The target is the protein component of ribonuclease P from Alcanivorax borkumensis, part of the enzyme that trims the 5′ leader from precursor tRNAs.

Target sequence: MPISQAFTRQHRLLTGPQYQTVFDQPEWKVGLGGYLLLVTRNSQPHPRLGLVIGRKRVKRAVDRARIKRRVREQFRCRQQELAGLDIILLVRGRIENPNPNQVTLDITRLFDKLLAKCRQA

The binder is a nanobody of 121 residues, numbered sequentially along the chain, as is the target.

Starting nanobody: EVQLLESGGGEVQPGGSLRLSCAASGFTDSILYMSWYRQAPGKQREWVSTIYFDDQIFYAESVKGRFTISRDNAKNTLYLQMSSLRAEDTAVYYCAAATVSSASYDLHKYWGQGTLVTVKP

The predicted pose of the binder on its target:
Amino acid sequence: MPISQAFTRQHRLLTGPQYQTVFDQPEWKVGLGGYLLLVTRNSQPHPRLGLVIGRKRVKRAVDRARIKRRVREQFRCRQQELAGLDIILLVRGRIENPNPNQVTLDITRLFDKLLAKCRQA
Amino acid sequence: EVQLLESGGGEVQPGGSLRLSCAASGFTDSILYMSWYRQAPGKQREWVSTIYFDDQIFYAESVKGRFTISRDNAKNTLYLQMSSLRAEDTAVYYCAAATVSSASYDLHKYWGQGTLVTVKP
Repeated sequence: MPISQAFTRQHRLLTGPQYQTVFDQPEWKVGLGGYLLLVTRNSQPHPRLGLVIGRKRVKRAVDRARIKRRVREQFRCRQQELAGLDIILLVRGRIENPNPNQVTLDITRLFDKLLAKCRQA
Repeated sequence: EVQLLESGGGEVQPGGSLRLSCAASGFTDSILYMSWYRQAPGKQREWVSTIYFDDQIFYAESVKGRFTISRDNAKNTLYLQMSSLRAEDTAVYYCAAATVSSASYDLHKYWGQGTLVTVKP
């Protein structure tokens, strides 16, 4: 039975309080290079994703769009495993010359690290 | 040392306008977001607005359409332009900033001393 992997409005952090809840007391913090996932539990029937990627850390718009797309893809493909989580992806360090293949690899590894951490809890 | 210094508070008639400023200094870690909060006498501190590192902006419903948050990165200063002020906007307004440590992923939140806004009945 295929499970829905759609990314809809309900799968997004949309409000200040939703973002602030994750930022104020994250239950998990998972980093890889300049990327950081902040994660807390929610009471929703589905996971939610927010993104914070500034121009100072990722200067070219095409690179920012690529990171957003890869993060959304990983989130969408793993929704069952991410159930009950509110997640913010942020770029906290410089991402120099982000190679498309390297961005894909790093984001994949980042979500793998998150899921490994969640299984141990 | 980290400092957040608010200014611009004062007395105003209903329907009036004020512009609050928050000068930030002494930060060694990256600022992820800055926020305005307010606390009316005898009430809990409530969130007003936040601007994130990537310029995403959120407002509390009670101020949406009347208040505008902005940031001047060159001056490291946060602003809150308040218009169509009402008696219920009377409060001490606080600036807050959140950072993340590059070494430990720790999140730290800093608060200013506040500036009083009084909307005469």

The site spans helix, strand and loop. A target helix presents Gly16, Pro17, Tyr19, Gln20, Phe23 and Asp24. Neighbouring strands supply Lys29, Gly31 and the hydrophobic Leu36, Leu38, Leu51, Val52 and Leu90, while loops add Thr15, Ile53, Gly54, Arg57 and Arg92. All structures and outcomes here are computed predictions, and none has been measured in the laboratory. Each variant is built on the best design so far, the incumbent, and judged against it.

We begin with Y33L in CDR1, where the binder's Tyr33 rests against target Phe23 and hydrogen-bonds to Asp24. With this substitution, predicted binding goes down relative to the starting design. Leucine still reaches Phe23 but has no hydroxyl for Asp24. Losing that bond or the broad ring may explain the drop, and Tyr33 stays.

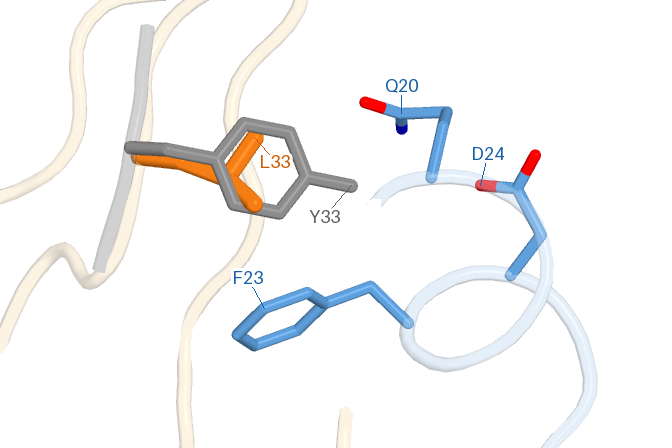
Y33L beside target Gln20, Phe23 and Asp24, with the old side chain in gray, the new one in orange and target residues in blue. In every panel, a dashed line is a polar contact in that particular model; the text counts only contacts that most of the models share.

The next variant pairs L32I in CDR1 with S102R in CDR3. Binder Leu32 touches target Leu90, and Ser102 hydrogen-bonds through its backbone to target Arg92. The result is predicted to be a far tighter binder than the incumbent. Ile32 reaches target Phe23 as well as Leu90, while Arg102 simply keeps the backbone bond. A better fit of the branched side chain between two hydrophobic residues is plausible, but neither substitution is tested alone. Both are carried forward.

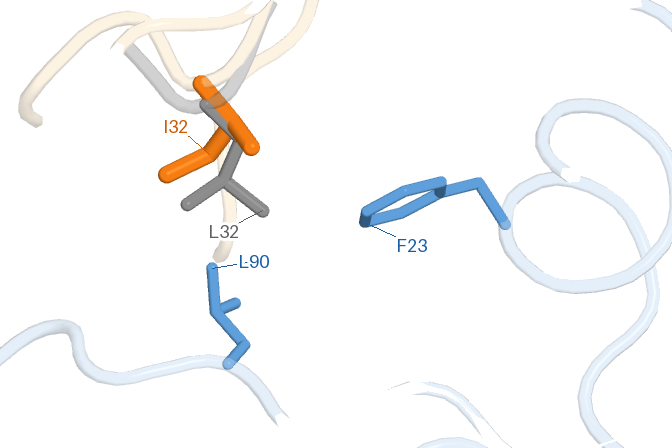
L32I with target Phe23 and Leu90.

Now consider D54F with Y105Q. In CDR2, Asp54 lies against target Val52 and Ile53 and hydrogen-bonds to the Ile53 backbone; in CDR3, Tyr105 covers target Lys29, Gly31, Leu36 and Arg92. The computed outcome is strongly negative for binding. The nanobody cannot be placed reliably on the target, so there are no new contacts to read. Phenylalanine cannot make the aspartate's hydrogen bond, which may matter, but either substitution could be responsible. Neither is kept.

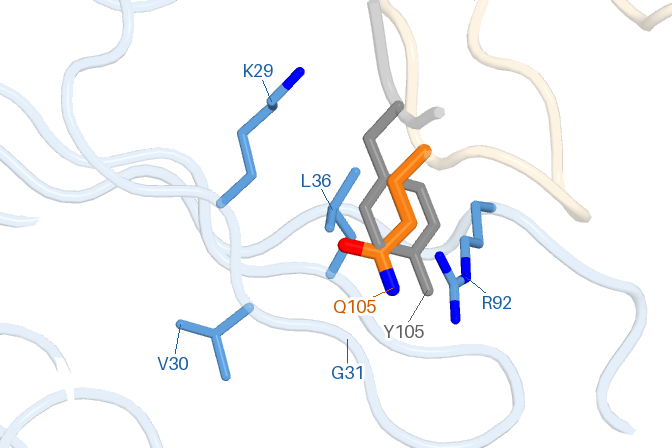
Y105Q with target Lys29, Val30, Gly31, Leu36 and Arg92.

I32W puts a large ring system where the binder's isoleucine meets target Phe23 and Leu90. After this substitution, the nanobody is expected to hold the target far more loosely than the incumbent does. Tryptophan keeps both partners and adds Leu36 and Arg92, yet CDR2 loses contacts, including the hydrogen bond from binder Gln56 to target Tyr19. The extra bulk probably shifts the nanobody out of its seat, so Ile32 remains.

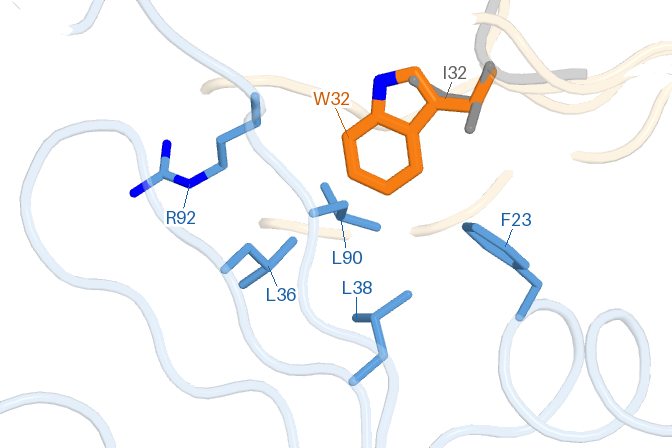
I32W with target Phe23, Leu36, Leu38, Leu90 and Arg92.

Y33L returns, now in a binder carrying Ile32 and Arg102. Here Tyr33 leans on target Gln20 and Phe23, and its hydrogen bond goes to Gln20. Predicted binding is flat against the incumbent, which stands. Leucine again keeps only Phe23. Notice that one substitution can fare differently in two backgrounds, perhaps because this tyrosine has no bond to Asp24 to lose.

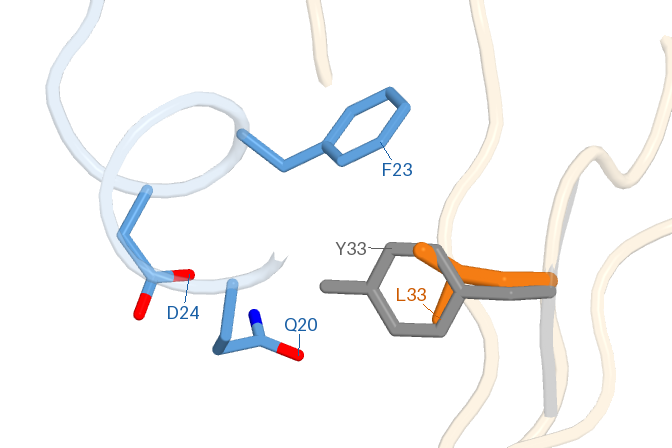
Y33L with target Gln20, Phe23 and Asp24.

F58Q replaces a CDR2 ring that lies across target Thr15, Gly16 and Tyr19. The variant is modelled as about as tight a binder as the incumbent. Glutamine touches only Gly16, and binder Gln56 loses its bond to Tyr19. New contacts elsewhere, such as a hydrogen bond from binder Lys109 to target Gln20, may compensate. Phe58 is retained.

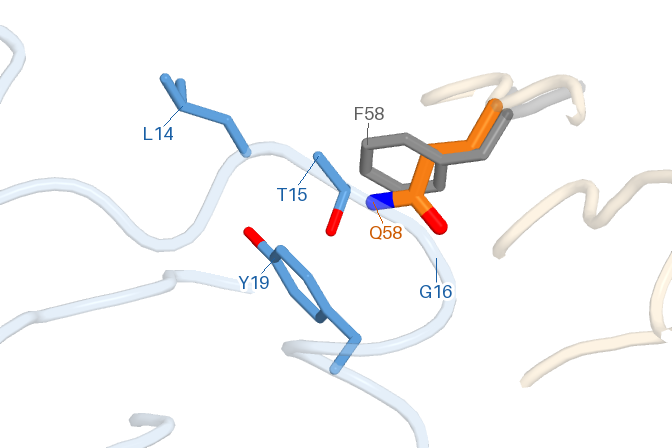
F58Q with target Leu14, Thr15, Gly16 and Tyr19.

R102D reverses the charge of a binder residue whose backbone bonds to target Arg92. The computed outcome is negative for binding, and Arg102 stays. Aspartate forms a salt bridge with Arg92 in place of the backbone bond. An exposed ion pair often gains little over the solvation it gives up, so the trade may be a poor one.

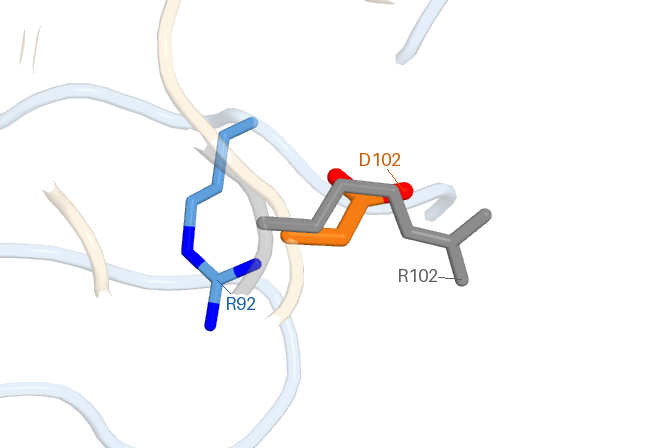
R102D with target Arg92.

R102Y tries an aromatic residue at the same position, where arginine offers only that backbone bond. Afterwards, the binder is predicted to hold on about as tightly as the incumbent, which is unchanged. Tyrosine preserves the bond and also lies against target Arg92. In this background, the placement of the main chain seems to matter more than a positive charge.

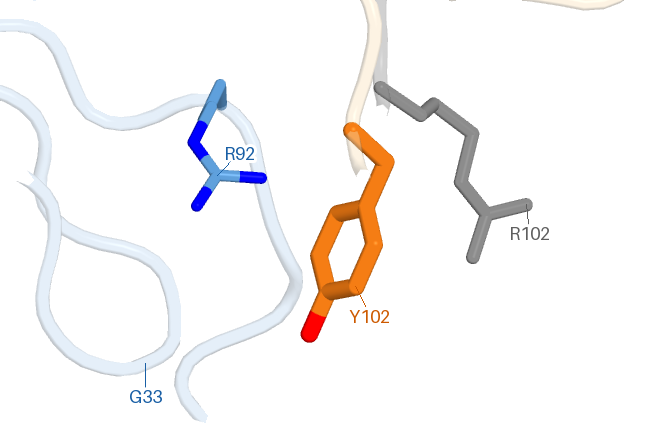
R102Y with target Gly33 and Arg92.

Y105G removes the binder side chain that spreads over target Lys29, Gly31, Leu36 and Arg92. Predicted binding is probably down, though the call is uncertain. Glycine only grazes Lys29, Leu36 and Arg92, and binder Arg102 loses its backbone bond. Lost surface contact and a more flexible loop could both contribute. The substitution is set aside.

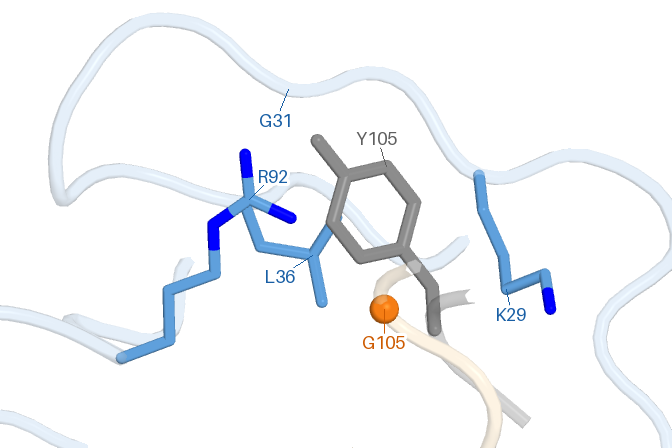
Y105G with target Lys29, Gly31, Leu36 and Arg92.

Y33F takes the hydroxyl off binder Tyr33, which contacts target Gln20 and Phe23 and hydrogen-bonds to the former. This variant is a tighter predicted binder and becomes the incumbent. The ring keeps both contacts, and only the hydrogen bond disappears. A hydroxyl must shed water to enter an interface, and here its bond may not repay that cost.

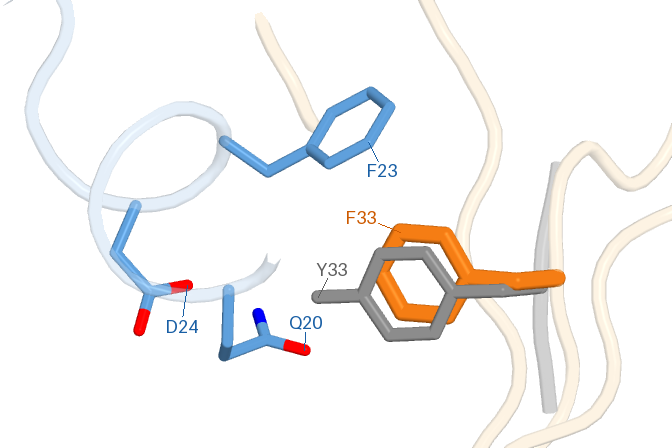
Y33F with target Gln20, Phe23 and Asp24.

A98R lengthens a CDR3 residue that has no lasting contact with the target. The computed outcome is positive for binding. Arginine lies along target Phe23 and forms a salt bridge with Asp24, while binder Leu107 gains contact with target Pro26 and Leu38. A long hydrocarbon stem with a charged tip seems well suited to an aromatic residue beside an acidic one. Arg98 joins the incumbent.

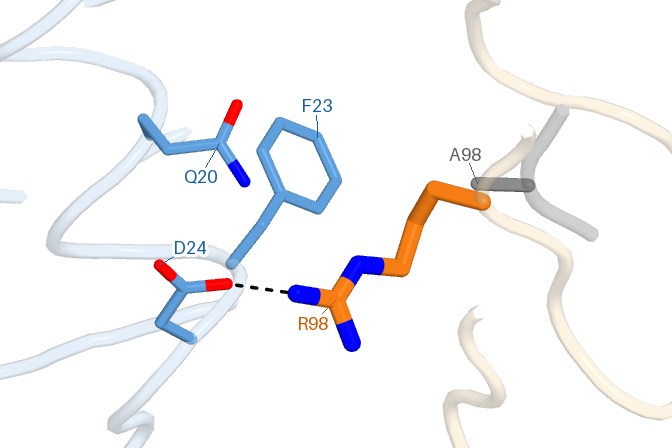
A98R with target Gln20, Phe23 and Asp24.

S101L alters a CDR3 serine whose backbone hydrogen-bonds to target Arg92. After the substitution, the nanobody is expected to grip about as tightly as the incumbent. Leucine merely brushes Arg92, and the bond is gone. Apparently that bond is dispensable and the larger side chain finds little to rest on. Ser101 stays.

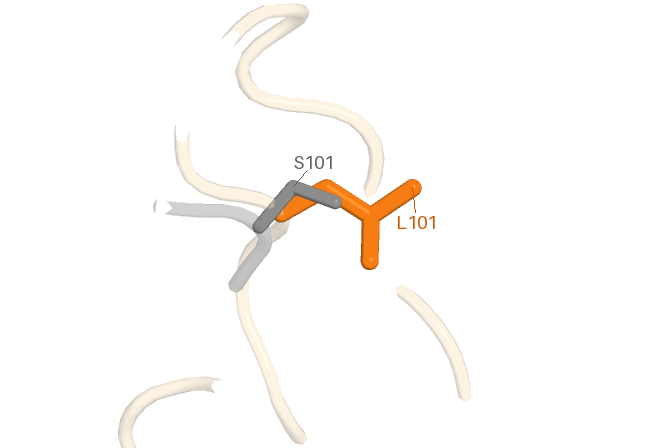
S101L, with no target residue near enough to be drawn.

S101G and A103Y come together, the first at the serine bonded to target Arg92 and the second at a binder alanine with no steady partner. Modelled binding is level with the incumbent, and neither is adopted. Glycine keeps the backbone bond, which needs no side chain, and Tyr103 hardly reaches Arg92. Side chains in this stretch of CDR3 appear to contribute little, though opposing effects could cancel.

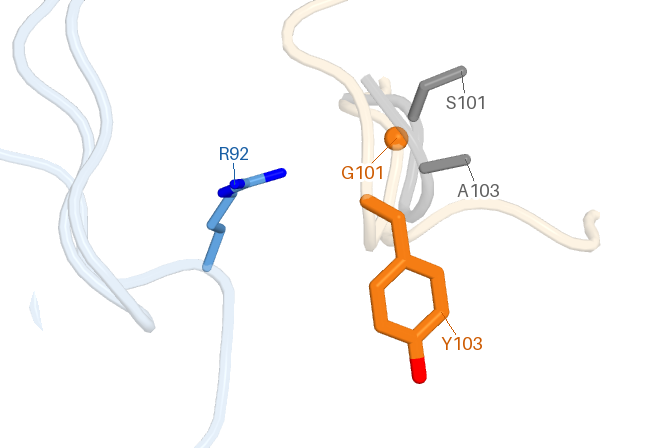
S101G and A103Y with target Arg92.

Next, F53I is combined with Y105E. Binder Phe53 touches target Gly54, while Tyr105 covers target Lys29, Gly31, Leu36 and Arg92 and bonds to Lys29 through its backbone. The pair gives a tighter predicted binder, and both enter the incumbent. Ile53 only skims target Val52 and Gly54. Glu105 keeps the backbone bond, rests on Lys29 and Leu36, and adds a hydrogen bond to the Gly31 backbone. Elsewhere, binder Val100 meets target Leu90, and the backbone bond to Arg92 passes from binder Arg102 to Ser104. This variant alone cannot tell us which substitution helps.

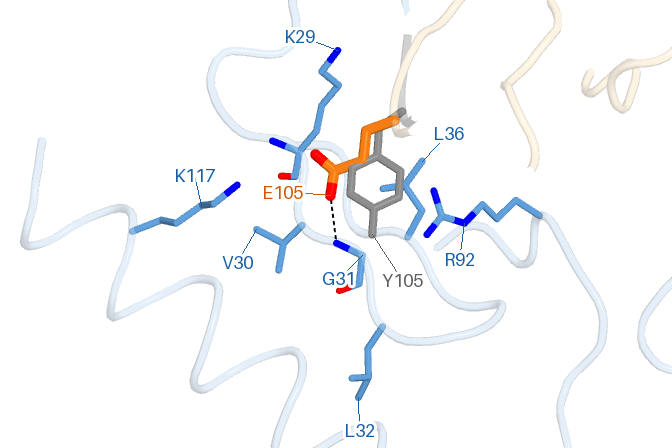
Y105E with target Lys29, Val30, Gly31, Leu32, Leu36, Arg92 and Lys117.

I32F with E105D enlarges the binder residue at target Phe23 and Leu90 and shortens the one at target Lys29, Gly31 and Leu36. The computed outcome is flat, so the incumbent stands. Phe32 extends its contacts to target Val91 and Arg92. Asp105 loses the bond to Gly31 but forms a salt bridge with Arg92. Both substitutions may be tolerated, or one may offset the other.

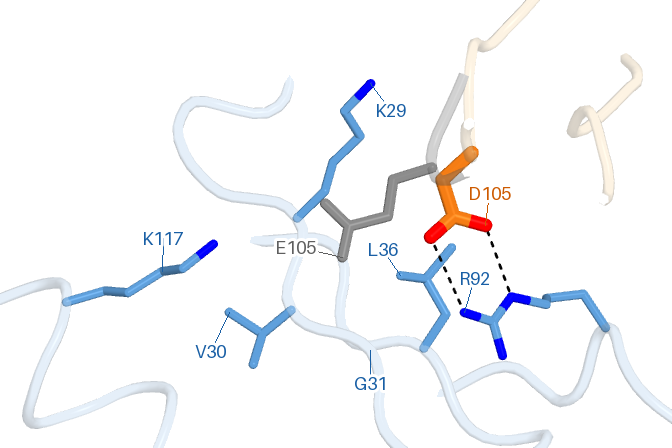
E105D with target Lys29, Val30, Gly31, Leu36, Arg92 and Lys117.

Q56V replaces the CDR2 glutamine that hydrogen-bonds to target Tyr19 and to the backbone of Leu51. After it, the binder is predicted to hold the target more loosely than the incumbent does. Valine makes no lasting contact, and nearby binder Asp54 loses its hold on target Ile53. The long, polar glutamine probably helps anchor this part of the loop, and it is kept.

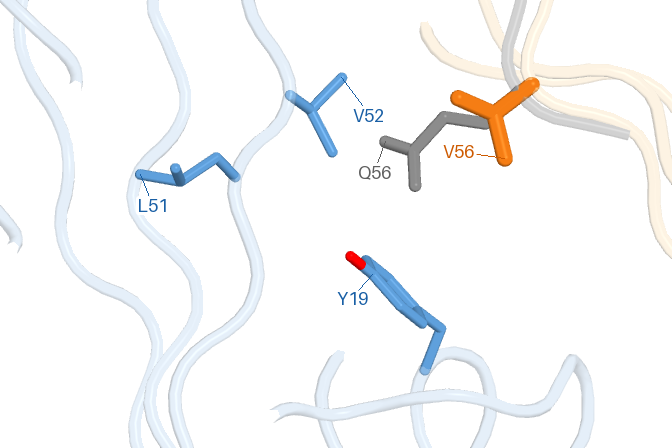
Q56V with target Tyr19, Leu51 and Val52.

E105Y restores tyrosine where the binder's glutamate touches target Lys29 and Leu36 and bonds to the Gly31 backbone. Predicted binding is about the same, and Glu105 remains. The ring again covers Lys29, Gly31, Leu36 and Arg92, while binder Ile53 settles against target Val52 and Gly54. Since undoing Y105E makes little difference, the earlier gain more likely comes from F53I, although the contacts do not show why.

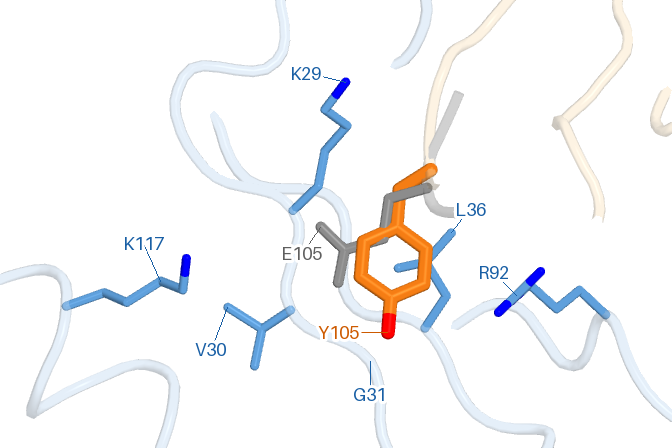
E105Y with target Lys29, Val30, Gly31, Leu36, Arg92 and Lys117.

The best design overall carries L32I, Y33F, F53I, A98R, S102R and Y105E. It is predicted to bind far better than the starting nanobody, and its interface is modelled with confidence.

Final nanobody: EVQLLESGGGEVQPGGSLRLSCAASGFTDSIIFMSWYRQAPGKQREWVSTIYIDDQIFYAESVKGRFTISRDNAKNTLYLQMSSLRAEDTAVYYCAARTVSRASEDLHKYWGQGTLVTVKP

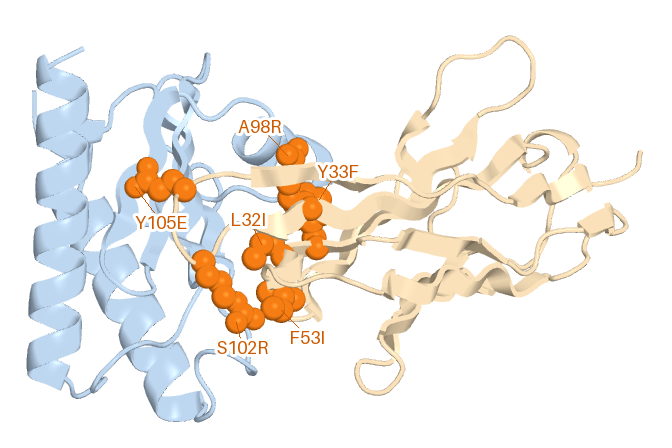
The whole final complex, with the target in pale blue, the binder in pale orange and the side chains that differ from the start as orange spheres.

What, then, does this target want? The predictions favor a hydrophobic cluster around target Phe23: isoleucine at binder position 32, also reaching target Leu90, phenylalanine at 33, and arginine at 98 to pair with target Asp24. Binder Tyr52 shares this patch, while Trp47, Val100 and Leu107 cover other parts of the site, though none of these is varied. In CDR2, the predictions favor polar side chains that bond to the target's backbone, namely Gln56 and, less certainly, Asp54. Between them and Tyr52, isoleucine appears preferable to phenylalanine at 53.

There is more freedom elsewhere on the binder. Position 105 accepts glutamate or tyrosine against target Lys29 and Leu36, 102 accepts arginine or tyrosine, and 58 and 101 tolerate the changes tried. The predictions argue against tryptophan at 32, valine at 56, aspartate at 102, the pairing of D54F with Y105Q, and probably glycine at 105. They suggest weighing any added contact or salt bridge against the packing and hydrogen bonds it displaces.